An arginine flanked by two glutamates marks a loop on the target, RNA polymerase subunit sigma from Kibdelosporangium aridum. Nearby helices offer both greasy and acidic side chains. The binder is a 125-residue nanobody, numbered sequentially rather than by an antibody scheme. All structures and outcomes here are computed predictions, untested at the bench.

Target: MSLGDIVVSTIKPVVVRYCRARIGRQDGSFAVADLVAKETLHAVLRSLTAEREPLLAITYRMAVKNVAKELKGEPGCADAALNVSVLPDGEREVLILRAMCGLTAEQTAEAIGSTPADVRMAQHRALEKLRKSSQLDGRVTRFGHGATMETLSERC

Starting nanobody: QVQLQESGGGLVQAGGSLRLSCAASGGVRILGRVGWFRQAPGKEREFVAASNWNGGSTYYADSVRGRFTISRDNAKNTVYLEMNSLKPEDTAVYYCAAALILTSDYYSPSVYNFWGQGTQVTVSS

The predicted pose of the binder on its target:
């Protein structure tokens, strides 16, 4: 098995999930997000010999770049992006990497150039903000009800 | 292709010292963690020590903590295991292993993508 094959098998699930979380569906399909993920995998493979940095950092940088190019400054599709759009960019990214891509705090810290402690704190803050935002968006009274984290996860 | 080559094994008396080396080549710039495992005859491969490639944390099995030290020479793409106060139970084939990404289960062989051929360490009484 080549180095390229091992790299792709290692990062492909993360890249696909990241692109889908950021871009979402278009016309009921992840085809656009999955195309951006494929482009990202190729970009990572081209960078392997030129960079001395962790694989997840290279991967994240390429994914962010290619997603930004696709979105051209617009928010992604409504279902996933609307729920996380109320977050500061850093908290949004940590939540996506931790909750949607399944990275550990250590892996997330490696990807974004942070520490596991700061990643855990950012995730906590993100989840608190989503809980409060769901309470404000819902038809529940401010004193009586709030959406659960399970409800917010379904939107993502 | 990432290649790992161990050296420095041999025969040593109990209480003695050895330094193992693991030279890495081919694609080493993206490695996340390098570690050492050992396997005695008839036993499963067990974790000894690991180091994150880009600085940071080191990890040791309880059985070697305080006696073994893992270190790295980035210029030579080489990882070392300094073994002191060796005991007959340290006798094993020692393997260098590398993982592309960091995982919490750094002690598990299954998370390491690349393996060396091994070097024999024999500790006599």
């Amino acid at each position: 098995m080549s180095l390229g094959d091992i790299v792709v098998s290692t990062i492909k699930p993360v890249v696909v999930r990241y692109c889908r979380a950021r871009i979402g569906r278009q016309d009921g399909s992840f085809a656009v997000a999955d195309l951006v993920a494929k482009e990202t995998l190729h970009a990572v493979l081209r960078s392997l010999t030129a960079e001395r940095e962790p694989l997840l950092a290279i991967t994240y940088r390429m994914a962010v770049k290619n997603v930004a190019k696709e979105l051209k400054g617009e928010p992604g599709c409504a279902d996933a992006a609307l729920n996380v759009s109320v977050l500061p960019d850093g908290e949004r990214e940590v939540l996506i990497l931790r909750a949607m891509c399944g990275l550990t705090a250590e892996q997330t810290a490696e990807a974004i150039g942070s520490t596991p402690a700061d990643v855990r704190m950012a995730q906590h803050r993100a989840l608190e903000k989503l809980r409060k935002s769901s309470q404000l968006d819902g038809r529940v009274t401010r004193f009586g009800h709030g959406a659960t984290m399970e409800t917010l996860s379904e939107r993502c | 292709q990432v290649q790992l080559q161990e050296s420095g094994g041999g025969l040593v008396q109990a209480g003695g010292s050895l330094r193992l080396s693991c030279a890495a080549s081919g694609g080493v710039r993206i490695l996340g963690r390098v570690g050492w495992f050992r396997q005695a005859p008839g036993k499963e491969r067990e974790f000894v020590a690991a180091s994150n490639w880009n600085g940071g944390s080191t990890y040791y099995a309880d059985s070697v903590r305080g006696r073994f030290t893992i270190s790295r020479d980035n210029a030579k793409n080489t990882v070392y295991l300094e073994m002191n106060s060796l005991k007959p139970e340290d006798t094993a084939v020692y393997y260098c292993a590398a993982a592309l990404i960091l995982t919490s289960d750094y002690y598990s062989p299954s998370v390491y993508n690349f393996w060396g051929q091994g070097t024999q360490v024999t500790v006599s009484s």

Every swap is in the binder, and each variant is compared with the parent, the best design so far.

Problem. N52 in CDR2 only grazes target E106. L102 in CDR3 rests against target E106 and E110, and its backbone hydrogen-bonds to Q107. How does N52Y+L102F fare?

Solution. It ranks far worse, with no reliable bound structure. The two rings may crowd this acidic patch, though neither can be blamed alone.

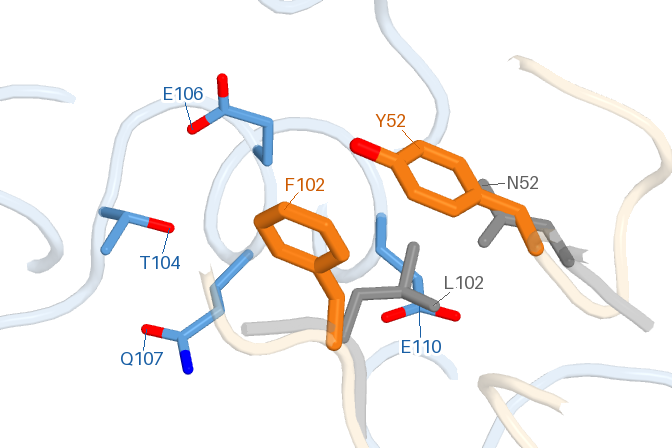
N52Y+L102F near target E106, Q107 and E110, with old side chains gray, new ones orange and target residues blue. Only one of the repeated predictions is pictured each time, with dashes for its possible hydrogen bonds; a bond that most other predictions lack is treated as absent in the text.

Problem. L100 in CDR3 sits against target I6, V7 and L55. What does L100E do?

Solution. Predicted binding is sharply reduced, and the binder finds no dependable placement. Burying a charge among greasy side chains is probably too costly.

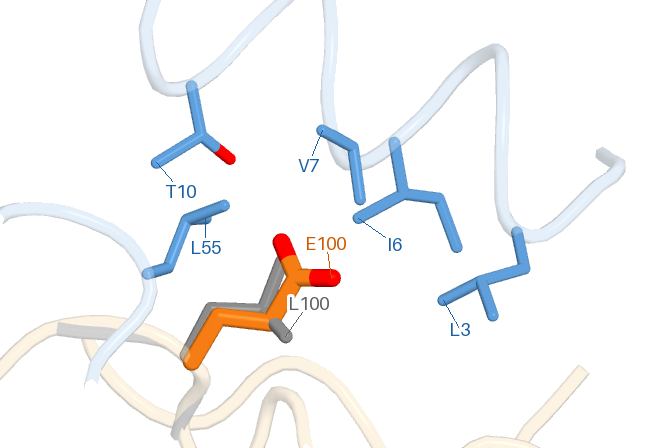
L100E laid onto the parent's pose, by target I6, V7 and L55.

Problem. F114 in CDR3 covers target L3 and I6. What follows from F114Y?

Solution. The variant scores far below the parent, and its binding mode is uncertain. The added hydroxyl may lack room or a polar partner here.

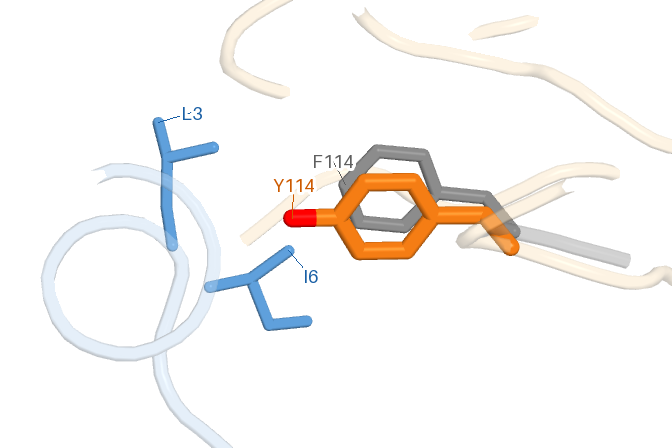
F114Y beside target L3 and I6.

Problem. R29 in CDR1 hydrogen-bonds to the backbone of target T49 and lies along E51 and the like-charged R52. L100 touches target I6, V7 and L55. How does R29Y+L100N compare?

Solution. It ranks much worse and yields no trustworthy complex. Losing arginine's hydrogen bond or putting an amide on the greasy patch could each be responsible.

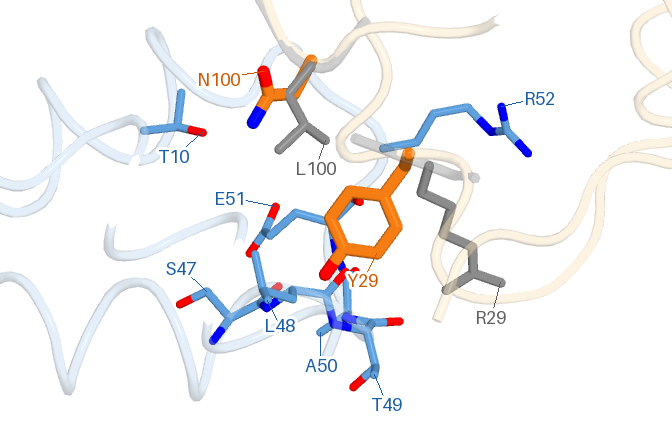
R29Y+L100N laid onto the parent's pose, with target T10, T49, E51 and R52.

Problem. G27 in CDR1 has no lasting contact with the target. What is the effect of G27M?

Solution. Predicted binding is reduced, even though methionine reaches target L3, L48 and T49, and binder L100 picks up T10. These gains do not explain the result; perhaps the loop needs glycine's flexibility.

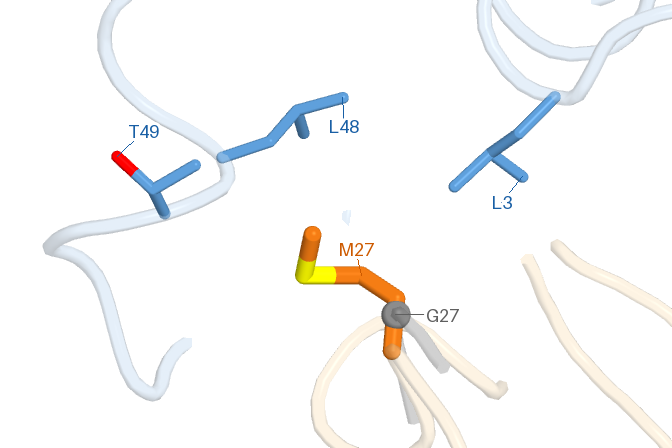
G27M near target L3, L48 and T49.

Problem. I30 in CDR1 nestles against target L48 and L55. Where does I30H rank?

Solution. It falls far below the parent, with no convincing docked arrangement. A flat, polar ring is likely a poor match for the two leucines.

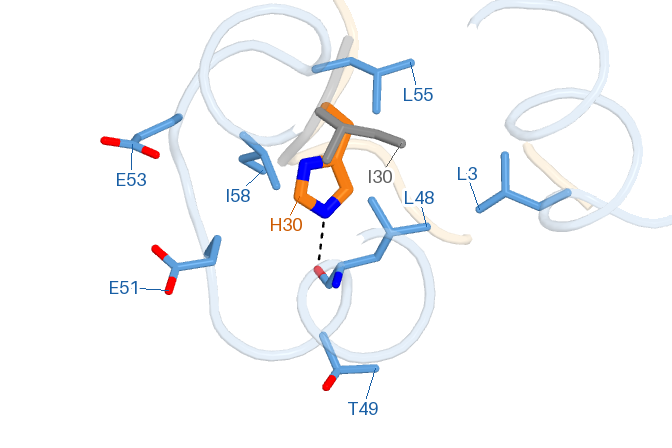
I30H among target L48, E53 and L55.

Problem. L102 meets target E106, Q107 and E110, while N113 in CDR3 touches target I6. What comes of L102Y+N113L?

Solution. Predicted binding is greatly reduced, and the complex is poorly defined. A ring at 102 is again suspect, but the swap at 113 may contribute.

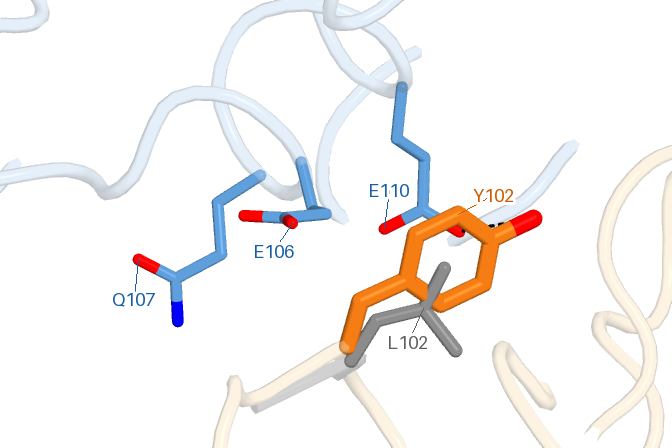
L102Y beside target E106, Q107 and E110.

Problem. F114 spans target L3 and I6. How does F114I score?

Solution. It scores below the parent. Isoleucine keeps only I6, while binder V2 takes up L3. Binder R33 loses its salt bridge to E106, L102 leaves E106, and R29 stops resting on R52. Phenylalanine's shape seems to help seat the whole binder, and being greasy is not enough to replace it.

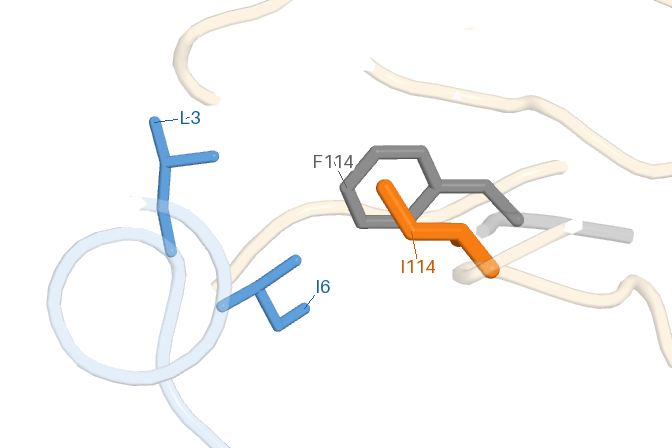
F114I next to target L3 and I6.

Problem. G32 in CDR1 makes no persistent target contact, and I101 in CDR3 leans on target T10 and L56. What happens with G32S+I101L?

Solution. Predicted binding is improved, and this variant becomes the parent. S32 hydrogen-bonds to target E110, L101 keeps T10 and L56, and binder L100 trades I6 for T10. The new bond or leucine's different branching may help, but their effects cannot be separated.

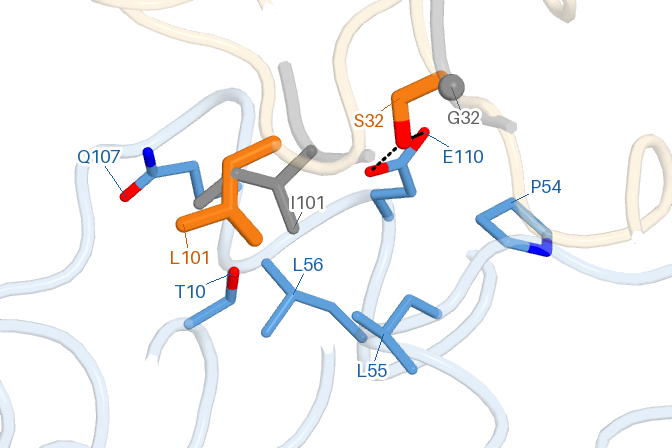
G32S+I101L with target T10, L56 and E110.

Problem. S32 now hydrogen-bonds to target E110. What does S32P do?

Solution. The variant ranks better and is carried forward. Proline rests against E110, so the hydrogen bond is dispensable. CDR1 rearranges: R29 settles against target T49, and I30 leaves L48 for R52 and E53. Backbone hydrogen bonds from R29 to E53 and from I30 to L55 disappear. Proline may stiffen the loop in a shape that suits the site.

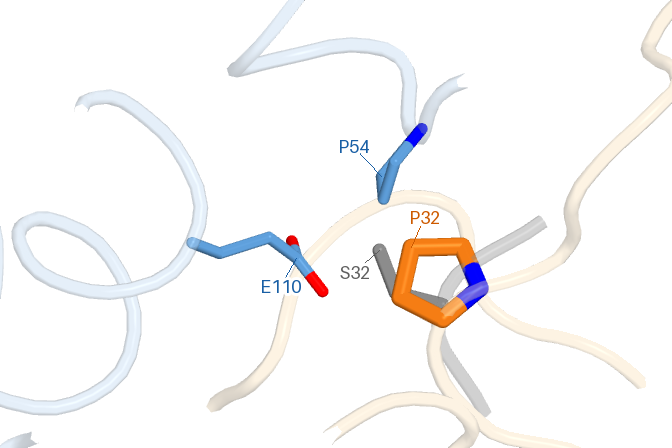
S32P near target P54 and E110.

Problem. R29 runs along target T49, A50, E51 and R52, close to the last one's positive charge. How does R29S compare?

Solution. It ranks worse. Serine makes only a hydrogen bond to the backbone of target E51. Arginine's long reach apparently outweighs any repulsion from R52.

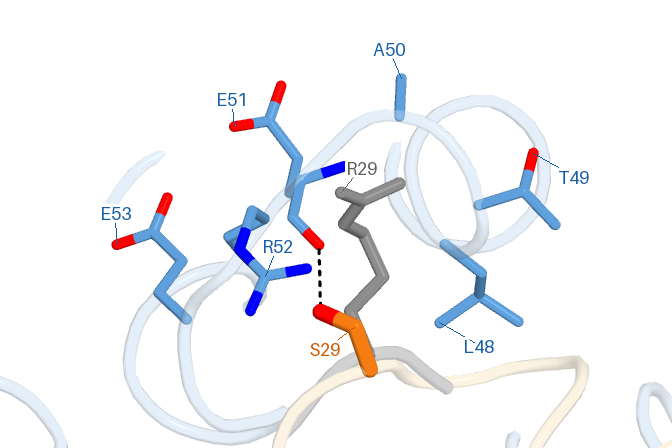
R29S beside the target's T49 to R52 stretch.

Problem. L100 now contacts target L55, and L102 still meets E106, Q107 and E110. What follows from L100Y+L102Y?

Solution. The pair scores far below the parent, with no credible binding geometry. Two bulky rings may keep CDR3 from settling, although neither is tested alone.

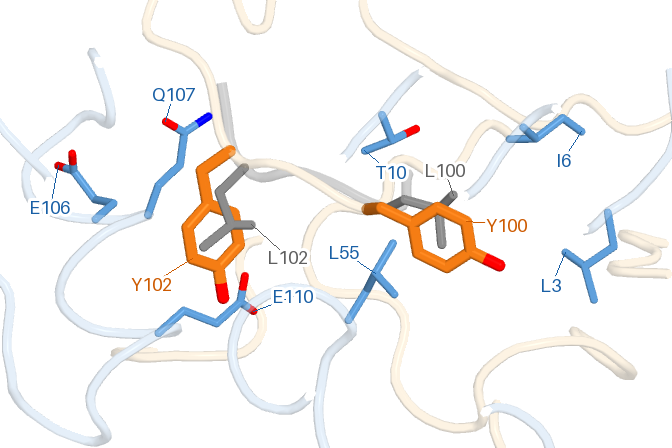
L100Y+L102Y with target L55, E106, Q107 and E110.

Problem. I30 now lies against target R52, E53 and P54. Where does I30V rank?

Solution. It ranks above the parent and replaces it. Valine keeps all three contacts, while binder Q1 loses target L3 and R29 loses A50. The contacts offer no clear explanation, but a smaller branched side chain may fit this loop more easily.

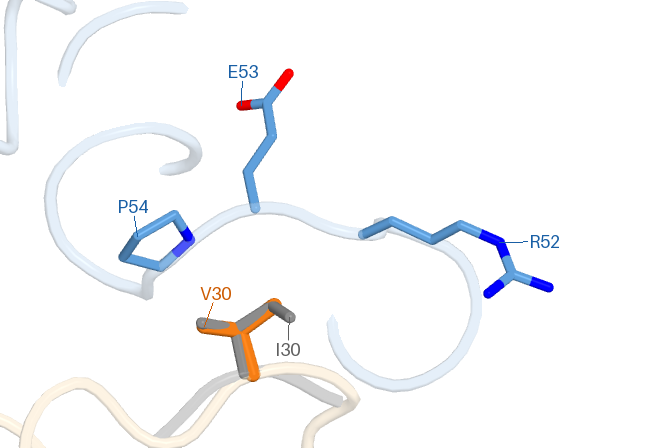
I30V against target R52, E53 and P54.

Problem. R29 hydrogen-bonds to the backbone of target T49 and lies along T49, E51 and R52. V111 in CDR3 has no regular target contact. What is the effect of R29L+V111A?

Solution. Predicted binding is strongly reduced. L29 turns to target L48 and L55, and A111 stays off the interface. Binder V28 gains T49, V30 makes a backbone hydrogen bond with E53, and framework N77 hydrogen-bonds to R52. Losing arginine's hold is the likelier cause, though V111A could disturb CDR3.

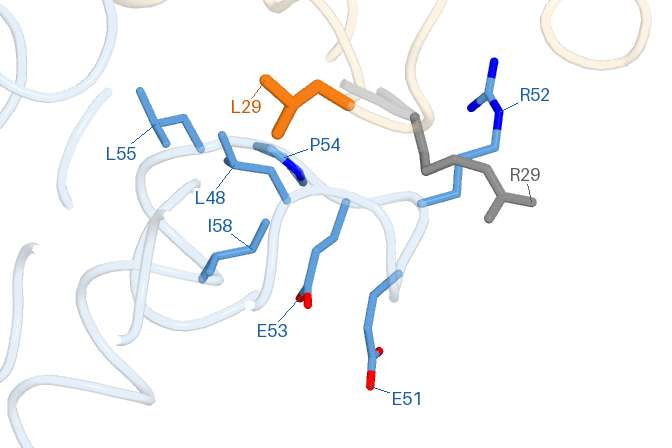
R29L near target L48, R52 and L55.

Problem. R29 holds the same target loop, and L102 lies on target E106 and E110 with its backbone bonded to Q107. How does R29K+L102G fare?

Solution. It ranks far worse. Lysine touches target A50 and remains near R52's like charge, but loses the T49 bond. G102 hydrogen-bonds through its backbone to Q107 and E110, with no side chain to rest on the helix. Either loss may matter.

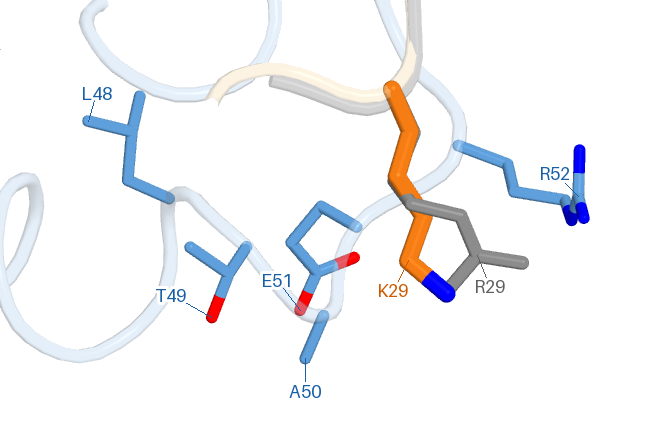
R29K beside target T49, A50 and R52.

The best design carries I30V+G32P+I101L relative to the start. It ranks far better than the starting nanobody, and its interface is predicted with confidence.

Final nanobody: QVQLQESGGGLVQAGGSLRLSCAASGGVRVLPRVGWFRQAPGKEREFVAASNWNGGSTYYADSVRGRFTISRDNAKNTVYLEMNSLKPEDTAVYYCAAALLLTSDYYSPSVYNFWGQGTQVTVSS

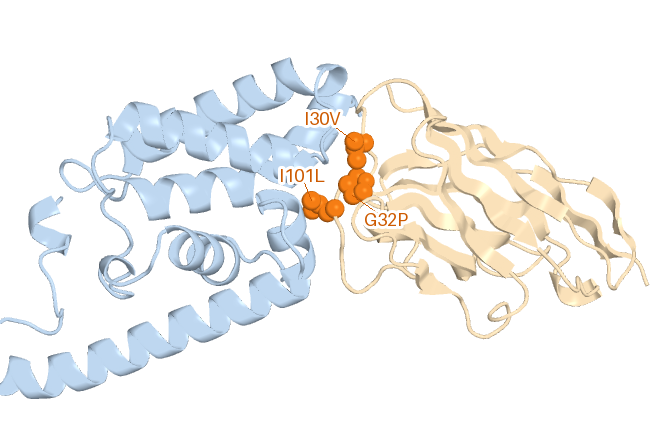
The final complex, with the target pale blue, the binder pale orange and the changed side chains as orange spheres.

For this target, the predictions favor nonpolar CDR3 side chains of particular shapes: F114 over target L3 and I6, L100 on L55, and L101 on T10 and L56. They also favor keeping L102 against E106 and E110, with its backbone bonded to Q107, although that position is only ever changed alongside another. In CDR1, they prefer a long arginine at 29 along the target's T49 to R52 stretch, a compact valine at 30 against R52, E53 and P54, and proline at 32 beside E110.

The predictions argue against charge at 100, histidine at 30, methionine at 27, serine at 29, and tyrosine or isoleucine at 114. More tentatively, they discourage aromatic rings at 100 and 102. Extra contacts alone do not ensure better predicted binding; fit and loop shape appear to matter more.